The binding site on this Bacillus YdbC family protein mixes acidic, basic and hydrophobic side chains across helices, strands and loops. A binder has to cover the greasy surface without stranding a charge away from water or a partner. Here the binder is an antibody Fv.

Target: MEKTNAETVPFAEGNVLKLIRCKSAEQKLQAFSEAQAKWAPLQNVSGFIRQWGGWMETEDGPEAVVLALWKSKHDYLNFMAEHHDEIYERTHQKGTFESINITLFEDPAEISETLQNNTPAPVPEWTVMGSGRLRDPHSLS

Starting design: VH: EVQLVQSGAEVKKPGSSVKVSCKASGYKFTFSFMHWVRQAPGQGLEWIGEIVAYDGETKYNQKFKDRATLTVDKSTSTAYMELSSLRSEDTAVYYCARGGDYLSSRAFDVWGQGTLVTVSS VL: DIQMTQSPSSVSASVGDRVTITCKASQSISNNLAWYQQKPGKSPKLLIYKASDLQSGVPSRFSDSGSGTDFTLTISSLQPEDFATYFCQQARSLPLTFGGGTKVEIK

Predicted structure:
């Protein structure tokens, strides 16, 4: 059973949302999904909060929508500099899509609006949670 | 349209300094890395360093560490490379280059037009 | 520092030829290799980065292969606009380093 924090605050200034949209040929959809499920190493990256996603129907067939939330722009940029390419390579995700569009948001209101407008049919295996994200009164350690 | 536009060619004497500017447009400057690369006449490419556009954190090729200074001005989306104690072997075309279109930090997908720096006595 | 050794230093070829350029790293760089094309008087242009799909707008006649230390750029059928100098670059560790270049010339 999912527990929610009754005092959940809107996205803080400094948070970054990465929106990834991919189109894959029909014969590649399964390969894309299998590769996207291999991002577990993110869980230990400093400042990583959560990655999740799934499929949205479009006029041209299903589109993969992946959302990633970061604590700060600095944390996101350090991830891109030090970790992204090694993790991406290990997923075998290269070649599983025909097009990719990436948008980055740092304004809390835009983050909230983007999340409201991008509600894919979830693929639970694509979800990665950041380490140390347990919610309790003494979450700091 | 993503563009990197550099300042004009410079002629310098040995022992002086040069500061090359690189103005970015068409993308979110603070979500990116800027690199500086030089190319001596008829020669290959040599990486000078990188700067994180958001917070100004730098990493330098050790060869240039004592003489190169990379900076950014976020308000104008402009990166700068200053090279001091110039020698004749510093004669080269100097490029700024963006580290990826949000997908990578260290492959260079957009390059400035280059700035020829000539060091002669 | 990781040395990138590129060969050949030049090749003379005709339109329609298959051209192969090799690049060898002094230690493993996994898939962190980029290829650039540079025409005289112009800035380099990114063709391929193996660790990502940044190759939008690059003709399908350009392909690469390899991983670890040995890499190959192939132009399957050379076109007039492909006469240029090609560089590889490793993106695995700092300092970032380039191969010495391969000049592809018209025969």
């Amino acid at each position: 059973m999912e527990k929610t924090n009754a005092e959940t605050v809107p996205f803080a200034e400094g948070n970054v949302l990465k929106l990834i949209r991919c189109k894959s040929a029909e014969q590649k959809l399964q390969a894309f999904s299998e590769a996207q499920a291999k991002w577990a190493p993110l869980q230990n990256v400093s400042g990583f909060i959560r990655q999740w996603g799934g499929w949205m129907e479009t006029e041209d067939g299903p589109e993969a929508v992946v959302l990633a939330l970061w604590k700060s722009k600095h944390d996101y940029l350090n991830f891109m500099a030090e970790h992204h390419d090694e993790i991406y390579e290990r997923t075998h995700q290269k070649g599983t899509f025909e097009s990719i569009n990436i948008t980055l948001f740092e304004d809390p209101a835009e983050i909230s609006e983007t999340l409201q407008n991008n509600t894919p049919a979830p693929v639970p295996e694509w979800t990665v949670m950041g380490s140390g994200r347990l919610r309790d009164p003494h979450s700091l350690s | 349209e993503v563009q990197l536009v550099q300042s004009g060619a410079e002629v310098k004497k040995p022992g002086s300094s040069v500061k090359v500017s690189c103005k970015a447009s068409g993308y979110k400057f603070t979500f990116s890395f800027m690199h500086w690369v030089r190319q001596a006449p008829g020669q290959g490419l040599e990486w000078i360093g990188e700067i994180v556009a958001y917070d100004g954190e730098t990493k330098y090729n050790q060869k240039f560490k004592d003489r190169a200074t990379l900076t950014v001005d976020k308000s104008t989306s402009t990166a700068y490379m200053e090279l001091s104690s110039l020698r004749s072997e510093d004669t080269a075309v100097y490029y700024c280059a963006r580290g990826g279109d949000y997908l990578s930090s260290r492959a260079f997908d957009v390059w400035g037009q280059g700035t020829l720096v000539t060091v002669s006595s | 520092d990781i040395q990138m050794t590129q060969s050949p230093s030049s090749v003379s070829a005709s339109v329609g030829d298959r051209v192969t350029i090799t690049c060898k790293a002094s230690q493993s760089i996994s898939n962190n290799l980029a290829w650039y094309q540079q025409k005289p008087g112009k800035s380099p242009k990114l063709l391929i980065y193996k660790a990502s799909d940044l190759q939008s707008g690059v003709p399908s006649r350009f392909s690469d292969s390899g991983s670890g230390t040995d890499f190959t750029l192939t132009i399957s059928s050379l076109q007039p606009e492909d006469f240029a100098t090609y560089f590889c670059q490793q993106a695995r560790s700092l300092p970032l380093t380039f191969g010495g270049g391969t000049k592809v010339e018209i025969k």

All structures and effects on binding come from computational prediction, and none is measured. Binder residues carry H: for the heavy chain or L: for the light chain, while target residues have no prefix. Numbering is sequential along each chain and follows no antibody scheme. Each round makes substitutions in the reference, the best design so far.

## Round 1

H:Ser105 in CDR-H3 grazes Met80 and Ala81, and L:Asp53 in CDR-L2 forms a salt bridge with Lys94. If we swap in H:p.Ser105Asn/L:p.Asp53Pro, does the predicted hold on the target change?

Result: Yes, it weakens greatly, and no reliable binding pose emerges. Losing the charge pair or crowding the helix could be responsible, but the two substitutions cannot be separated.

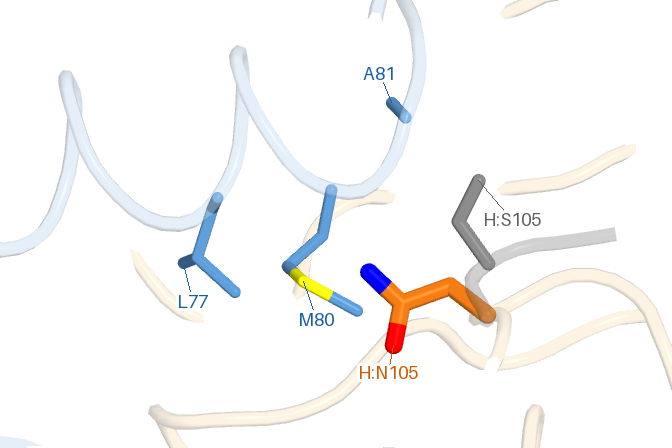
H:p.Ser105Asn beside Leu77, Met80 and Ala81, with the old side chain gray, the new one orange and target residues blue. Here and below, any dashes link polar atoms that lie close in one sampled model; the text follows the consensus of the predictions, so the two can differ.

## Round 2

L:Arg92 in CDR-L3 has no consistent contact with the target. Is L:p.Arg92Leu predicted to improve on the reference?

Result: No, it is a large step backward, and the binder cannot be placed with confidence. The contacts do not explain this, though a positive charge may help near an acidic surface.

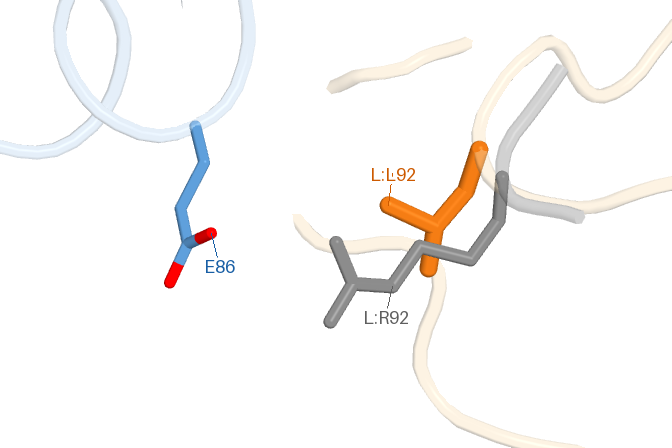
L:p.Arg92Leu with target Glu86.

## Round 3

The reference still has H:Ser105 brushing Met80 and Ala81, and L:Asp53 paired with Lys94. Where does H:p.Ser105Tyr/L:p.Asp53Trp land in the predictions?

Result: Far below the reference, with no dependable pose. Either large ring may be hard to accommodate, and the charge that pairs with Lys94 is again removed.

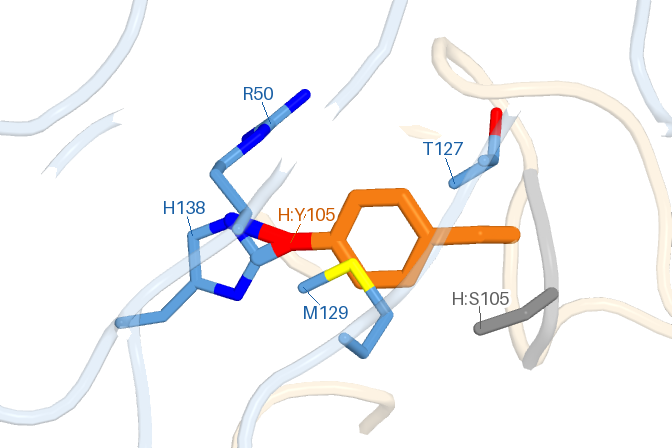
H:p.Ser105Tyr with Arg50, Thr127, Met129 and His138, the old binder laid onto the new pose.

## Round 4

L:Ala51 in CDR-L2 makes no lasting target contact. If we swap in L:p.Ala51Leu, is the binder expected to hold on any differently?

Result: Yes, its predicted hold is far better, and this becomes the reference. Leucine packs against Asp85 and Glu89, probably filling space that alanine cannot reach, since even acidic side chains offer carbon atoms to lean on. Elsewhere, H:Leu103 meets His84 and L:Asp53 hydrogen-bonds to the Gly95 backbone.

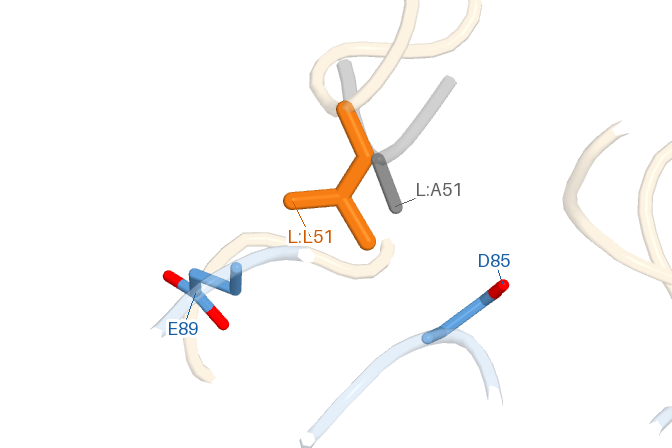
L:p.Ala51Leu with Asp85 and Glu89.

## Round 5

Framework residue L:Tyr49 hydrogen-bonds to Asp85, while L:Leu54 in CDR-L2 rests on Phe97 and Ile100. Is L:p.Tyr49Ile/L:p.Leu54Ile a predicted improvement?

Result: No, it is roughly equal, and the reference stays. L:Ile49 has no steady partner, and L:Ile54 lies against Phe97, Glu98 and Ser99. The tyrosine's hydrogen bond may be dispensable, or the altered packing may offset its loss.

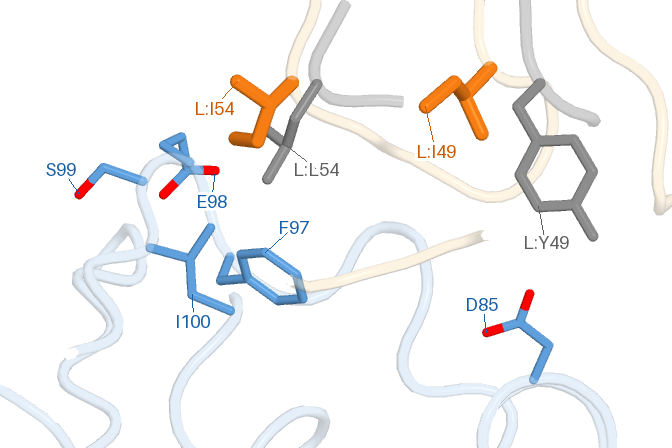
L:p.Tyr49Ile/L:p.Leu54Ile with Asp85, Phe97, Glu98, Ser99 and Ile100.

## Round 6

H:Phe33 in CDR-H1 covers Leu77 and Ala81, and H:Tyr54 in CDR-H2 leans on Lys73. Where is H:p.Phe33Trp/H:p.Tyr54Trp predicted to land relative to the reference?

Result: Below it. The tryptophans keep those contacts and H:Trp33 adds Met80, but H:Leu103 loses His84. The extra bulk may shift neighboring loops, although neither ring can be singled out.

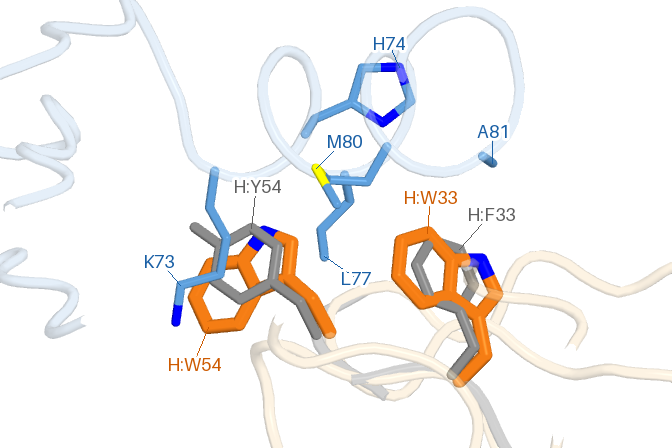
H:p.Phe33Trp/H:p.Tyr54Trp with Lys73, His74, Leu77, Met80 and Ala81.

## Round 7

H:Ser105 only skims Met80 and Ala81, while L:Asn31 in CDR-L1 packs against Glu89 and hydrogen-bonds to it. Does swapping in H:p.Ser105Pro/L:p.Asn31Ser alter the modelled hold?

Result: Yes, it improves, and both substitutions carry forward. Proline settles on Met80 and Ala81, serine keeps a bond to Glu89, and H:Leu103 trades packing with His84 for Asp85. Proline's compact, nonpolar ring plausibly suits this patch and stiffens the loop, but serine may share the credit.

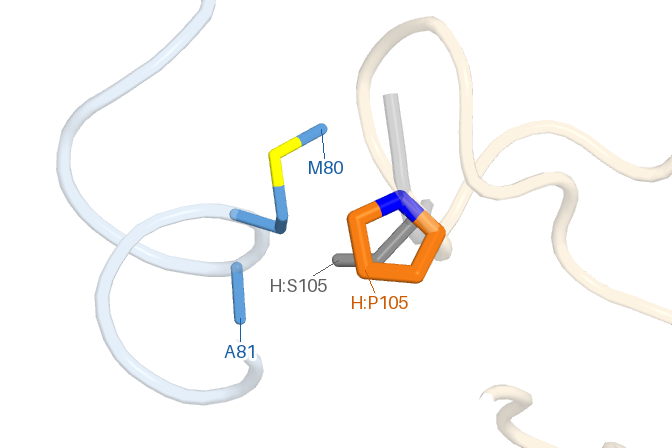
H:p.Ser105Pro with Met80 and Ala81.

## Round 8

L:Ser31 now supplies a hydrogen bond to Glu89. Is L:p.Ser31His predicted to improve on the reference?

Result: No, it is a step backward. Histidine keeps the bond and adds packing against Glu89, while H:Tyr102 and H:Leu103 gain contacts with His84. These gains do not explain the decline, though the position may prefer a small side chain.

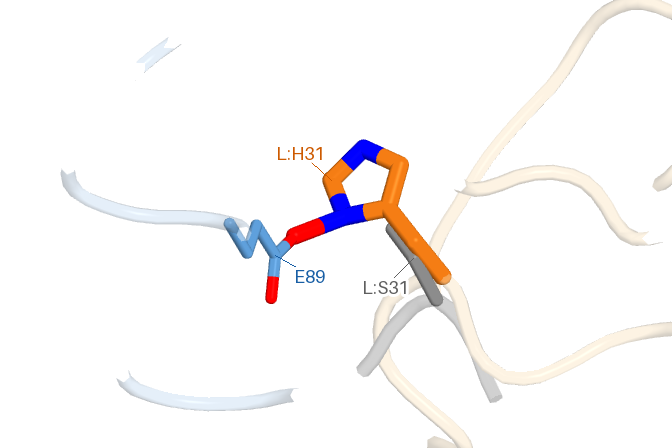
L:p.Ser31His with Glu89.

## Round 9

The ring of H:Phe33 sits against Leu77 and Ala81 on the target's helical surface. Where does H:p.Phe33Met land in the predictions?

Result: Far below the reference. Methionine merely grazes Ala81. Although L:Asn32 gains a hydrogen bond to Asp85, H:Phe31 loses Tyr76 and H:Leu103 loses Asp85 and Tyr88. A flexible chain seems a poor replacement for a rigid ring that supports the surrounding packing.

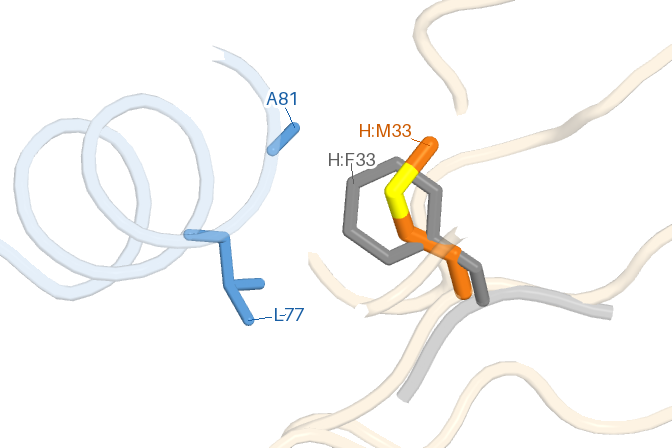
H:p.Phe33Met with Leu77 and Ala81.

## Round 10

H:Phe31 in CDR-H1 nestles among Val16, Lys73, Tyr76, Leu104 and Glu106. If we swap in H:p.Phe31Arg, does the computed hold change?

Result: Yes, it falls sharply, leaving no trustworthy pose. This pocket between helix and strands probably needs a nonpolar ring, and burying a charge there would be costly.

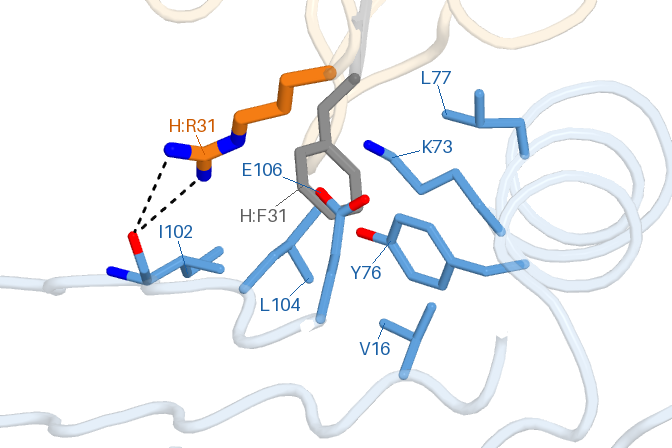
H:p.Phe31Arg with Val16, Lys73, Tyr76, Leu77, Ile102, Leu104 and Glu106.

## Round 11

H:Tyr54 lies along Lys73, and L:Asn32 in CDR-L1 just reaches Asp85. Is H:p.Tyr54Asp/L:p.Asn32Phe predicted to be an improvement?

Result: Yes, and the pair enters the reference. Aspartate keeps the packing with Lys73 and adds a salt bridge, while phenylalanine lies against Asp85 and Glu86. Glu89 gains a hydrogen bond from the L:Ser31 backbone and loses one from L:Ser30. Charge pairing and broader packing may both contribute.

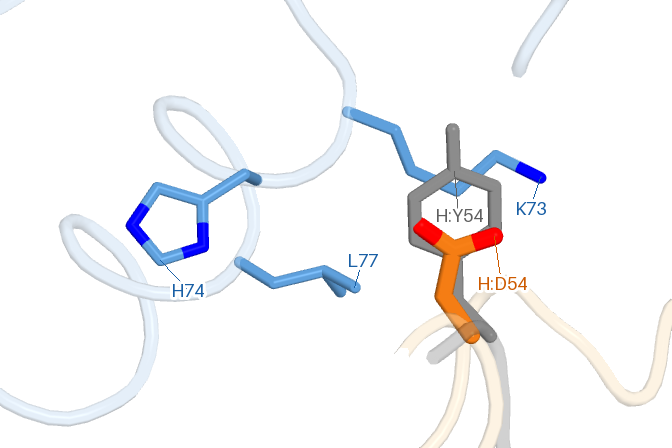
H:p.Tyr54Asp with Lys73, His74 and Leu77.

## Round 12

H:Tyr102 in CDR-H3 spans Phe97, Ile100 and Ile102, while L:Asp53 touches Lys94 and hydrogen-bonds to the Gly95 backbone. Where is H:p.Tyr102Leu/L:p.Asp53Ser expected to land?

Result: Below the reference. Leucine reaches only Ile102, and serine keeps Lys94 but loses Gly95. A few contacts form elsewhere, but CDR-H3 also gives up packing with Tyr88 and a bond to Asp85. Shorter reach at either position may account for the drop.

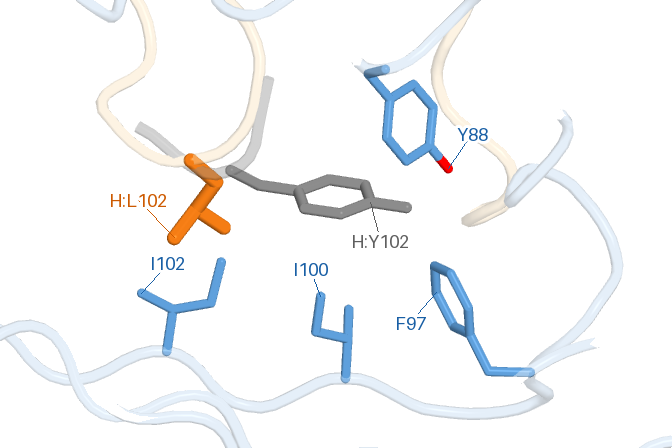
H:p.Tyr102Leu with Tyr88, Phe97, Ile100 and Ile102.

## Round 13

L:Asp53 still meets the target loop at Lys94 and Gly95. With L:p.Asp53Glu swapped in, is the predicted hold any different?

Result: Not really, so the reference stays. Glutamate keeps the Gly95 bond and packs against Phe97 instead of Lys94. The bonds from H:Asp55 to His74 and from the L:Ser31 backbone to Glu89 disappear. Either acid appears able to serve here.

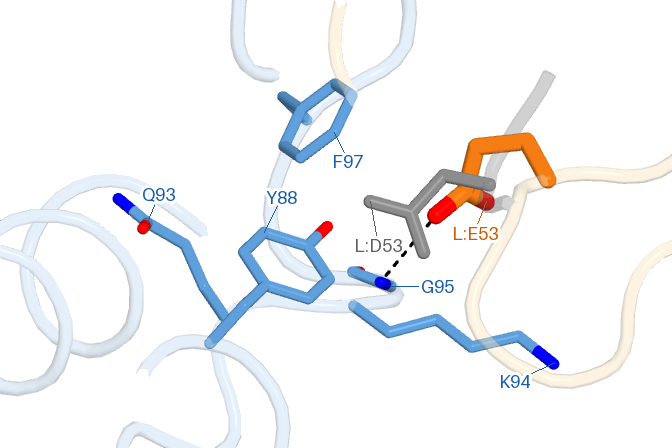
L:p.Asp53Glu with Tyr88, Gln93, Lys94, Gly95 and Phe97.

## Round 14

L:Ser31 hydrogen-bonds to Glu89 through both backbone and side chain. Is L:p.Ser31Thr a predicted improvement on the reference?

Result: No, it is roughly equal, and serine stays. Threonine keeps the side-chain bond and adds packing but lacks the backbone bond, while L:Ser30 regains its bond to Glu89. A small side chain with a hydroxyl seems sufficient.

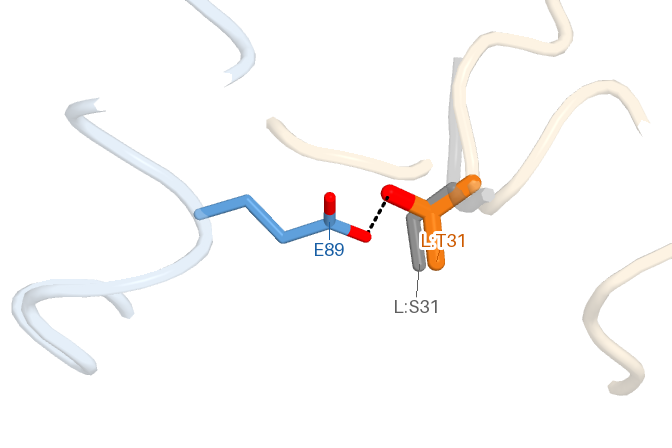
L:p.Ser31Thr with Glu89.

## Round 15

H:Phe31 fills the pocket that includes Leu104 and Glu106, and H:Tyr102 covers Phe97, Ile100 and Ile102. Where does H:p.Phe31Glu/H:p.Tyr102Ile land in the predictions?

Result: Far below the reference. Glutamate packs only against Leu104 and brings its charge close to Glu106, while isoleucine makes only glancing contacts. Hydrogen bonds from H:Lys28 to Leu104 and from H:Ser104 to Asp85 also go. Repulsion and lost aromatic packing are likely causes, in unknown proportions.

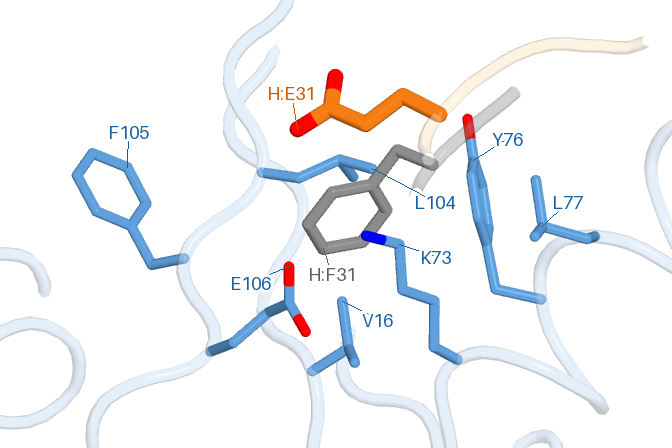
H:p.Phe31Glu with Val16, Lys73, Tyr76, Leu77, Leu104, Phe105 and Glu106.

## Round 16

The backbone of H:Ser104 in CDR-H3 bonds to Asp85, and L:Phe32 rests on Asp85 and Glu86. Does swapping in H:p.Ser104Ile/L:p.Phe32Asn change the expected hold?

Result: Yes, it weakens greatly. Asparagine hydrogen-bonds to Asp85, but isoleucine finds no stable contact, H:Tyr102 loses Phe97 and H:Leu103 loses Tyr88. The branched side chain may distort CDR-H3, though removing the light-chain ring could also matter.

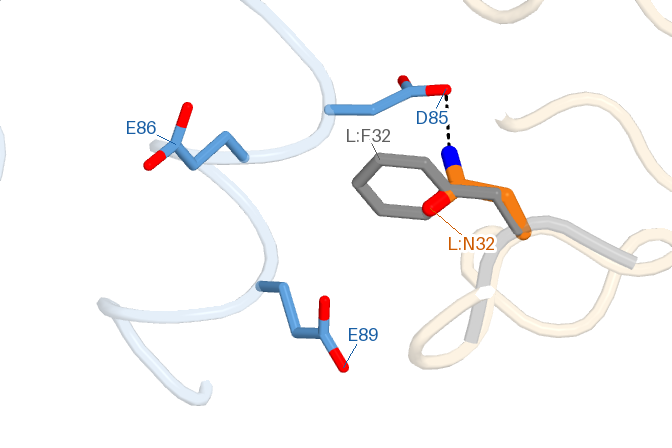
L:p.Phe32Asn with Asp85, Glu86 and Glu89.

## Round 17

L:Ser30 in CDR-L1 brushes Glu89, and L:Asp53 engages Lys94 and Gly95. Is L:p.Ser30Lys/L:p.Asp53Asn predicted to improve on the reference?

Result: No, it is a large step backward. Neither new residue keeps a target contact. CDR-H2 gains packing around His74 while CDR-H3 loses Tyr88, Phe97 and Ile100, which suggests that the binder shifts. A lysine placed near an acid does not guarantee a salt bridge.

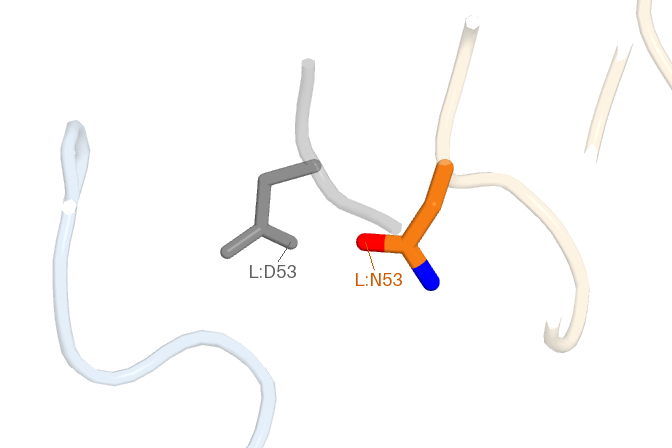
L:p.Asp53Asn with the old binder laid onto the new pose and no target residue close enough to draw.

## The final design

The best design overall is the reference from round 11, H:p.Tyr54Asp/H:p.Ser105Pro/L:p.Asn31Ser/L:p.Asn32Phe/L:p.Ala51Leu. It is predicted to bind far better than the starting design, and its interface is modelled with confidence.

Final design: VH: EVQLVQSGAEVKKPGSSVKVSCKASGYKFTFSFMHWVRQAPGQGLEWIGEIVADDGETKYNQKFKDRATLTVDKSTSTAYMELSSLRSEDTAVYYCARGGDYLSPRAFDVWGQGTLVTVSS VL: DIQMTQSPSSVSASVGDRVTITCKASQSISSFLAWYQQKPGKSPKLLIYKLSDLQSGVPSRFSDSGSGTDFTLTISSLQPEDFATYFCQQARSLPLTFGGGTKVEIK

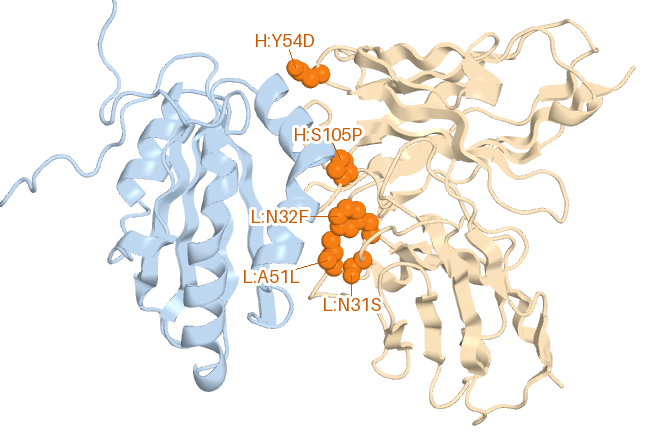
The final complex, with the target pale blue, the binder pale orange and side chains that differ from the start as orange spheres.

On the heavy chain, the predictions favor phenylalanine at H:31, in the pocket between helix and strands, and at H:33, over Leu77 and Ala81. They also favor tyrosine at H:102 across the hydrophobic patch around Ile100, serine at H:104, proline at H:105 against Met80 and Ala81, and aspartate at H:54 opposite Lys73. These last four preferences rest on paired substitutions.

On the light chain, the predictions favor packing against the acidic helix as well as bonding to it. Leucine at L:51 is the clearest case, with phenylalanine at L:32 supported only in pairs. Serine or threonine suits L:31, and either acid suits L:53. Arginine is worth keeping at L:92, where it pairs with Glu86 in the final complex.

The predictions argue against charge at H:31, methionine at H:33, histidine at L:31 and leucine at L:92. Every variant lacking an acid at L:53 also fares worse, though each carries a second substitution. Extra bulk deserves caution even when it adds contacts, as the paired tryptophans at H:33 and H:54 suggest.